# Fitting a nanobody to a BrnT family toxin

This site on a BrnT family toxin from Sphingomonadaceae mixes aromatic and aliphatic side chains with acidic groups and exposed backbone. A binder has to cover the greasy parts without burying polar atoms that then lack a partner. The structures and binding effects below are plausible, but they are computed predictions, and none has been measured.

Target sequence: MEIEFDPAKDEINRGKRHVPLAFGVEVFSDAEMLIVPTIRIEDEEQRYKAIGLIDGRLWTVIYVMREYRYRFISVRKSNGTEQRLYSGIAR

Starting nanobody: QVQLAESGGGLVQPGGSLRLSCSASGGTGSIARMGWYRQAPGKQRELVASILTLYSGRTNYADSVKGRFTISRDNVEKRVYLEMNNLKPEDTAVYYCNALQGPTNYWGQGTQVTVSS

Numbering is sequential along each chain and follows no antibody scheme. Target residues are labelled as such, and all others belong to the binder. Each design is made from, and compared with, the parent sequence, meaning the best one so far.

## CDR1 and CDR2 along the target's edge

The first design combines T28->R, I31->R and S56->N. T28 rests on target Y68, I31 grazes target E2, and S56 hydrogen-bonds to target E26. Predicted affinity falls. R28 still reaches target Y68, but R31 and N56 find no steady partner. The lost hydrogen bond may matter, though the three substitutions cannot be separated.

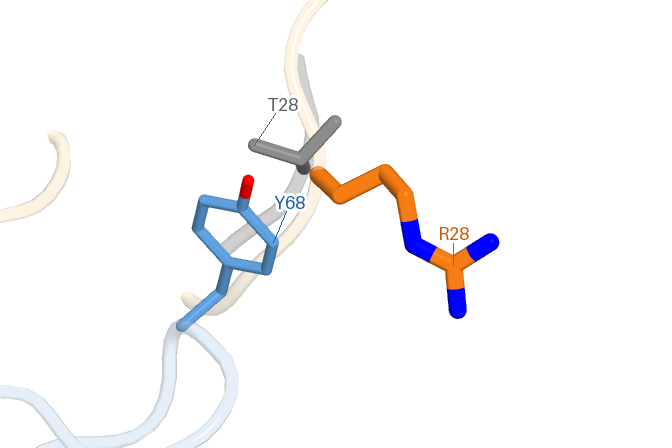
T28->R beside target Y68, with the old side chain in gray, the new one in orange and target residues in blue. Dashes in these pictures mark polar contacts in a single prediction; the description keeps to bonds found in a majority of the models.

Y55->P replaces a CDR2 ring lying on target A22 and V25. The result is a fall in predicted affinity. Proline makes no lasting contact, and neighboring L52 and L54 each lose one, so both the missing ring and a constrained backbone may contribute.

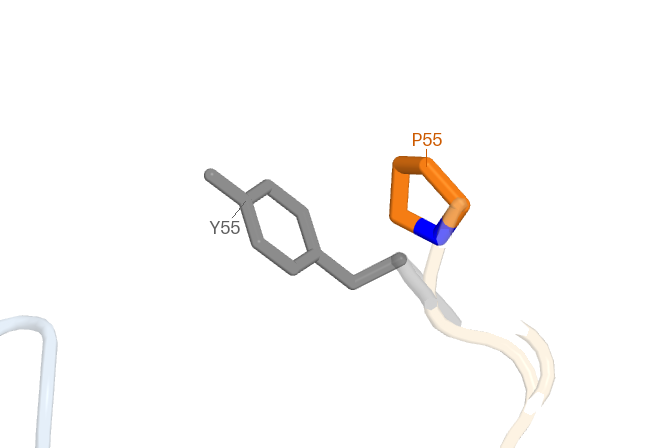
Y55->P, with the old binder laid onto the new pose and no target residue near enough to draw.

## CDR3 and CDR2 on either side of target F28

G102->V adds a side chain where CDR3 makes only a backbone hydrogen bond to target Y70. Predicted affinity rises, and this becomes the parent sequence. Valine keeps the bond and packs against target F28 and Y70, probably covering aromatic surface that glycine leaves open.

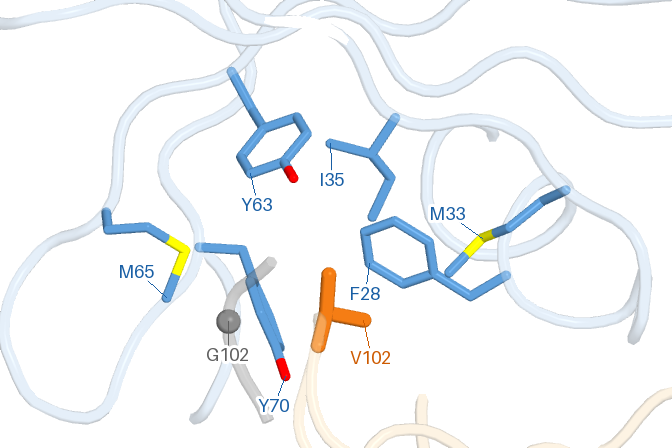
G102->V among target F28, I35, Y63, M65 and Y70.

L52->N puts an amide in place of a leucine that spans target V25, E26, F28 and S29. Predicted affinity falls sharply, and no reliable binding pose emerges. This parent sequence seems to depend on the leucine's hydrophobic packing.

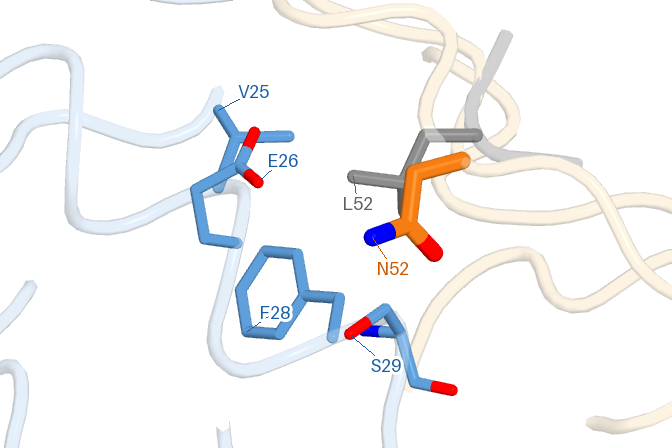
L52->N laid onto the parent's pose, near target V25, E26, F28 and S29.

Y55->F removes the hydroxyl from a ring that now touches target A22, F23, V25 and E26. The fall in predicted affinity is large. Phenylalanine retains only target A22 and V25. No hydrogen bond from the hydroxyl is evident in the parent sequence, so the contacts do not fully explain the size of the loss.

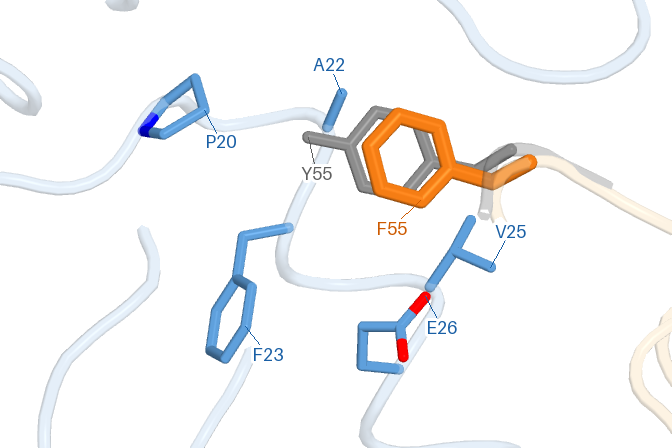
Y55->F near target A22, F23, V25 and E26.

S50->R, L52->F and R58->P come together. S50 brushes target S29, L52 covers target V25, E26, F28 and S29, and R58 forms salt bridges with target E26 and D55. Predicted affinity falls steeply, with no dependable pose. Proline cannot replace the charge pairing, and the two larger side chains may crowd the interface.

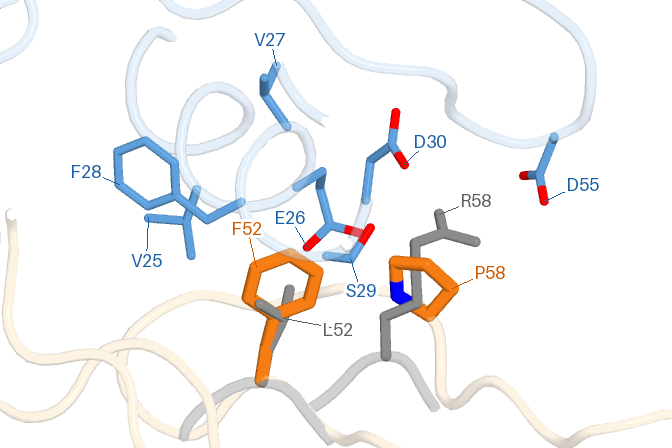
L52->F and R58->P laid onto the parent's pose, near target V25 through D30 and D55.

## The loops around target Y70 and S29

S30->G removes a side chain that sits against target Y68 and Y70, at a position whose backbone bonds to the latter. Predicted affinity rises, so G30 joins V102 in the parent sequence. Its backbone now hydrogen-bonds to both target E2 and Y70, and Q101 gains contact with target Y68. Glycine's small size and flexibility probably let the loop settle into place.

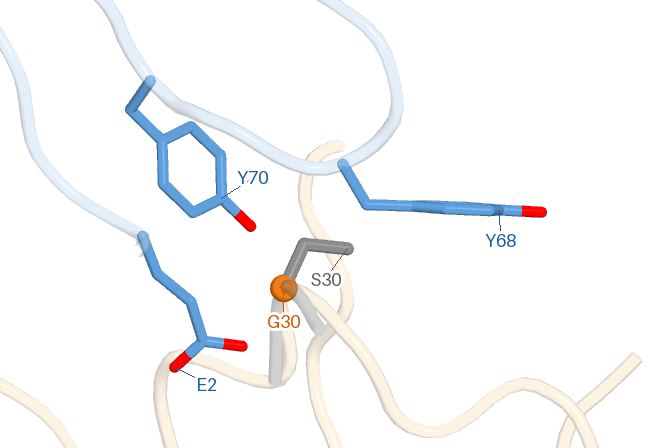
S30->G beside target E2, Y68 and Y70.

V102->H exchanges the valine on target F28 and Y70 for a polar ring. Here predicted affinity falls. Histidine keeps the backbone bond, packs against target Y48, Y63, M65 and Y70, and hydrogen-bonds to target Y63. However, G30 loses its bond to target E2, and L52 and Y55 each lose a contact. The local gain may come at the expense of the other loops.

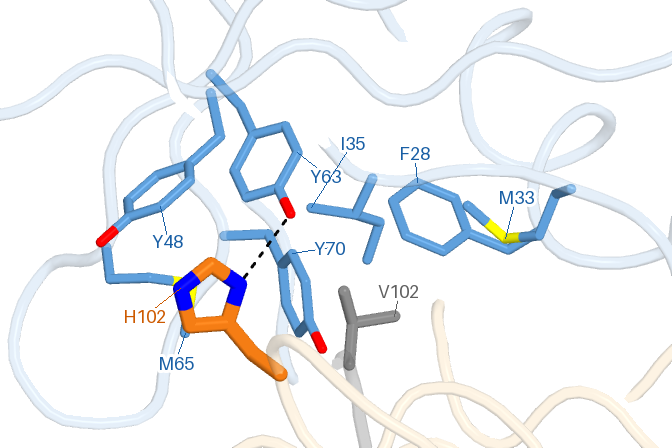
V102->H among target F28, Y48, Y63, M65 and Y70.

The next design carries G30->L, V102->Q and T104->N. G30 bonds through its backbone to target E2 and Y70, V102 lies on target F28 and Y70, and T104 has no steady partner. Predicted affinity falls a long way, and the pose becomes uncertain. Crowding at position 30 is one possible cause among the three.

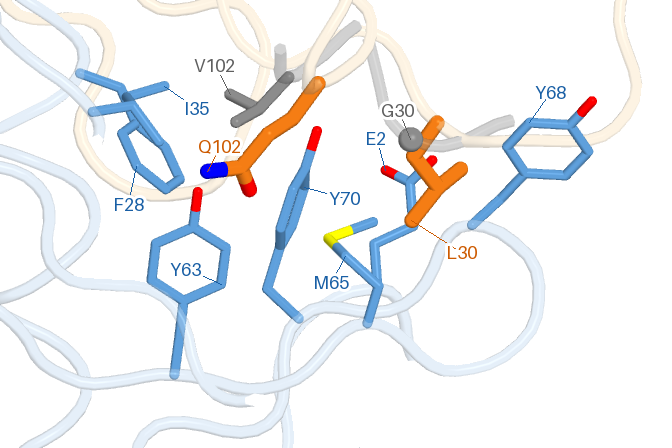
V102->Q and G30->L laid onto the parent's pose, near target E2, F28, Y68 and Y70.

L52->N is now tested with G30 present, again replacing the leucine across target V25, E26, F28 and S29. A large fall in predicted affinity follows. Asparagine hydrogen-bonds to target S29 and the backbone of target V25, but Y55 leaves target A22, F23 and V25. In this setting, the new bonds apparently do not repay the lost packing.

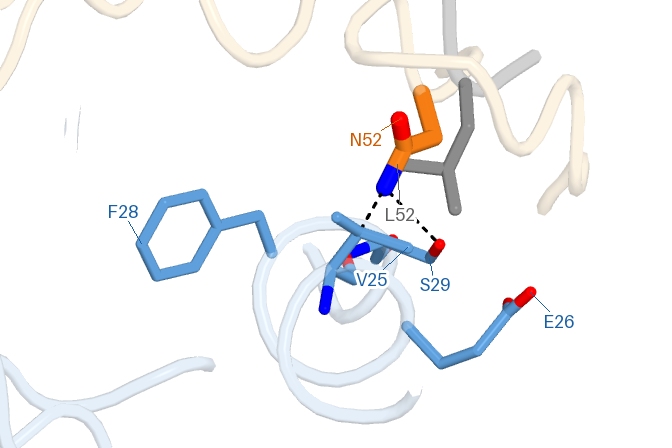
L52->N beside target V25, E26, F28 and S29.

G30->L, V102->Y and P103->I alter both residues whose backbones bond to target Y70, plus a proline that grazes target I35. Predicted affinity falls heavily. The nanobody adopts a different pose, with Y102 on target P37 and I103 on target L85, which suggests that the added bulk does not fit the original arrangement.

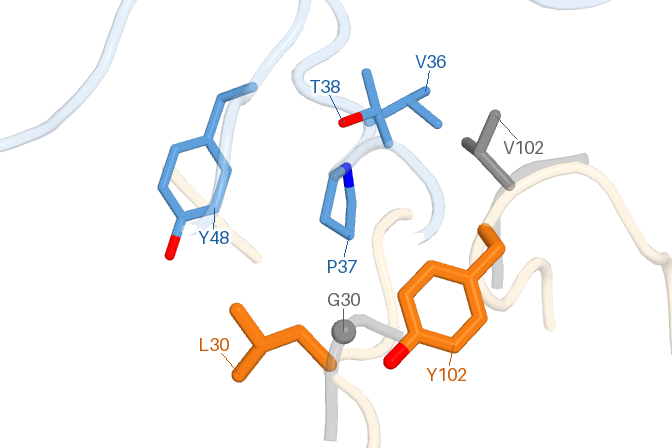
V102->Y and G30->L near target V36, P37, T38 and Y48, with the old binder laid onto the new pose.

Another design combines G29->Q, L52->N and V102->H. G29 only skims target E2 and Y68, L52 covers target V25, E26, F28 and S29, and V102 lies on target F28 and Y70. Predicted affinity rises, and all three enter the parent sequence. Q29 packs on target Y68, N52 bonds to target S29 and the target V25 backbone, and H102 sits among the target's tyrosines, bonding to target Y63. R33 and L47 also gain contact with target A31.

N52 and H102 each lower predicted affinity alone, so their value depends on context. The loops may shift into a mutually compatible fit, but no design shows whether Q29, the N52/H102 pairing or all three are responsible.

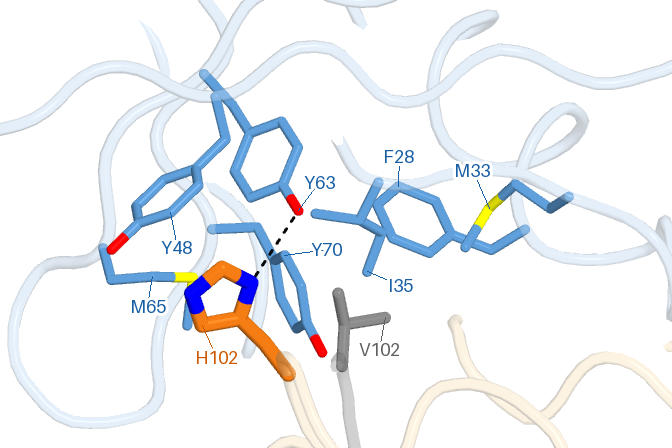
V102->H within the combined design, among target F28, Y48, Y63, M65 and Y70.

## The center of the interface and its polar rim

A32->L enlarges a CDR1 methyl group resting on target F28. Predicted affinity falls markedly, and no convincing pose remains. There is probably too little room for leucine.

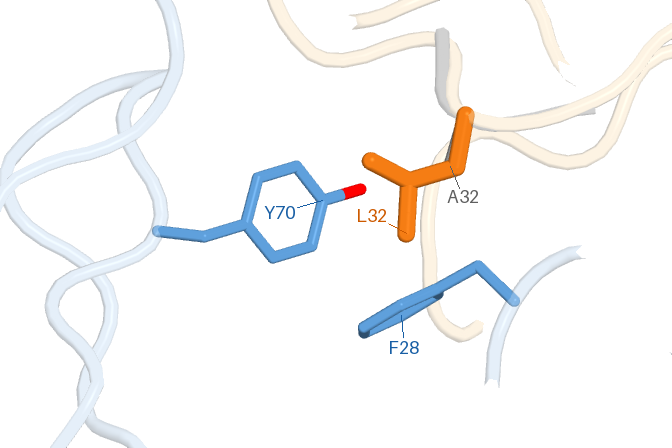
A32->L laid onto the parent's pose, near target F28 and Y70.

G30->Y, L100->A and Q101->V change the glycine bonded to target E2 and Y70, a leucine lightly touching target F28, M33 and I35, and a glutamine grazing target Y70. Predicted affinity falls far, without a trustworthy pose. This fits a tight space at position 30, although the CDR3 substitutions could also be responsible.

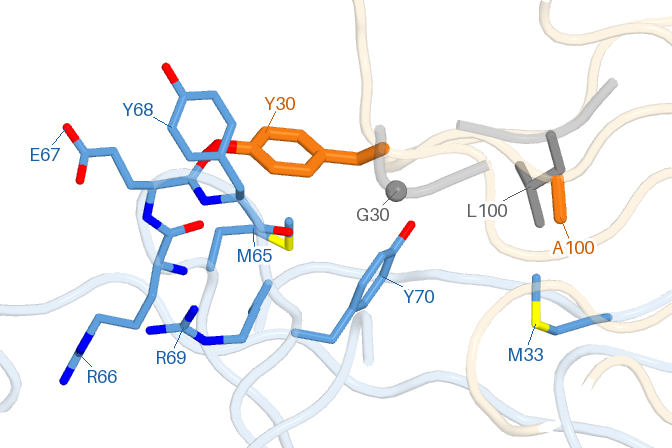
G30->Y and L100->A near target M33, M65, Y68 and Y70.

N52->S shortens the side chain that bonds to target S29 and the target V25 backbone. Predicted affinity falls sharply, and the model cannot place the binder with confidence. Serine likely lacks the reach to make both bonds, while offering little of leucine's packing.

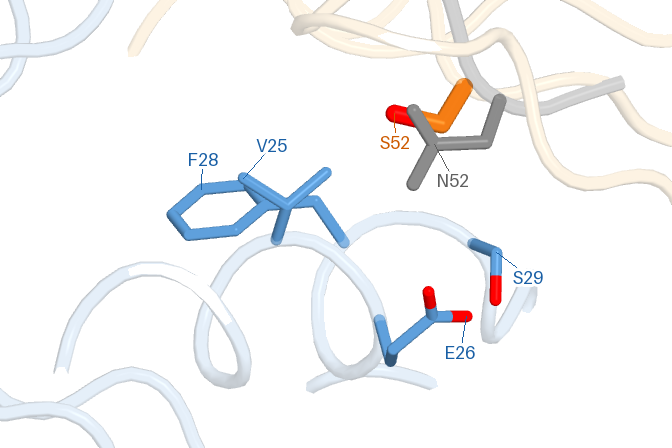
N52->S near target V25, E26, F28 and S29.

A32->V adds two methyl groups to the alanine on target F28. The predicted affinity shows a large fall. Valine touches both target F28 and Y70, but L54 loses target F28 and picks up target E2. As with leucine, extra volume here seems to disturb the fit.

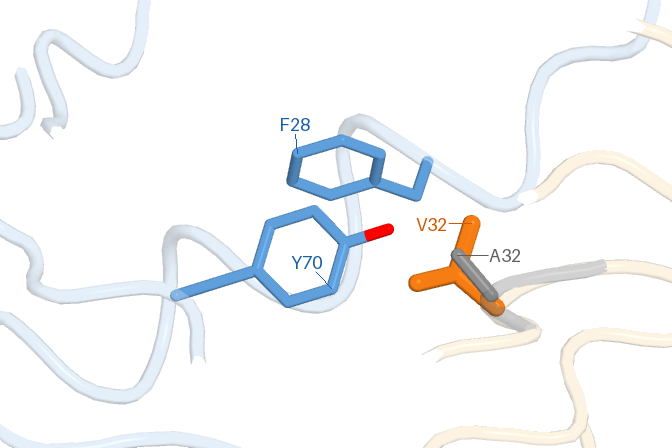
A32->V against target F28 and Y70.

N52->D, L54->Q and R58->T rework CDR2. N52 bonds to target V25 and S29, L54 packs on target I3, V25, F28 and Y70, and R58 pairs with target E26 and D55. Predicted affinity falls steeply, leaving no reliable pose. Together they remove a hydrogen-bond donor, hydrophobic cover and a positive charge while adding an acid near target E26, and any of these could hurt.

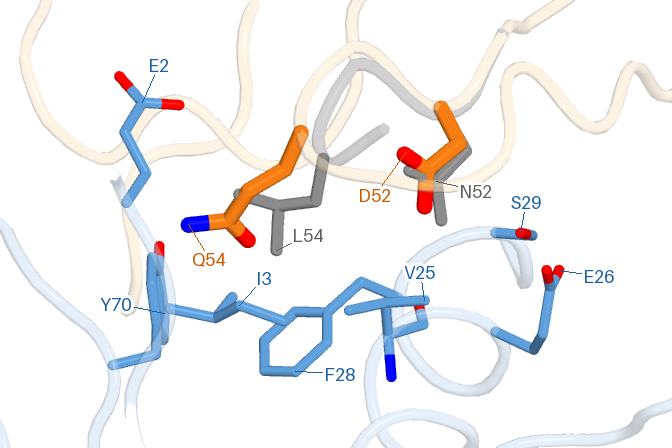
L54->Q and N52->D laid onto the parent's pose, near target I3, V25, E26, F28 and Y70.

## What this target wants

The best design overall carries G29->Q, S30->G, L52->N and G102->H relative to the start. Its predicted affinity is far higher, and its interface is modelled with confidence.

Its sequence: QVQLAESGGGLVQPGGSLRLSCSASGGTQGIARMGWYRQAPGKQRELVASINTLYSGRTNYADSVKGRFTISRDNVEKRVYLEMNNLKPEDTAVYYCNALQHPTNYWGQGTQVTVSS

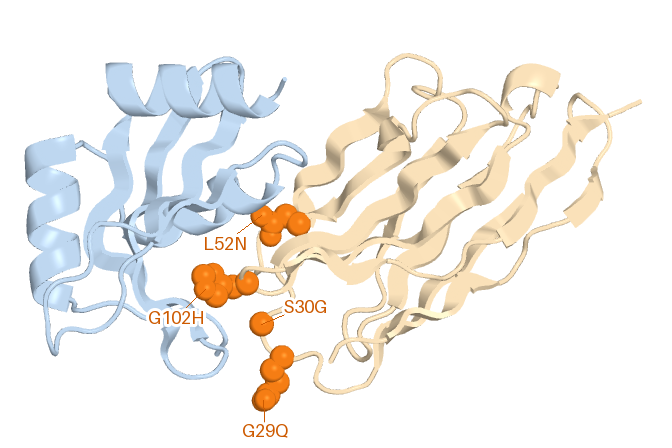
The final complex, with the target in pale blue, the binder in pale orange and side chains that differ from the start as orange spheres.

The predictions favor small CDR1 residues: glycine at 30, bonding through its backbone to target E2 and Y70, and alanine at 32 against target F28. L54 supplies hydrophobic cover beside them. Tyrosine is preferred over phenylalanine or proline at 55, and in the best design it lies along target M1, E2 and I3.

The polar rim keeps S56 on target E26, R58 on target E26 and D55, and R33 and N60 on the target backbone from F28 to D30. These contacts make chemical sense, though none is tested alone.

At 52 and 102, the predictions favor a matched set: either leucine with valine or, better, asparagine with histidine alongside Q29. They argue against introducing N52 or H102 singly, shortening N52, enlarging A32, and combinations that put bulk at 30 or remove R58's charge. Judge a substitution by its effect on all three loops, since more contacts at one position can still accompany lower predicted affinity.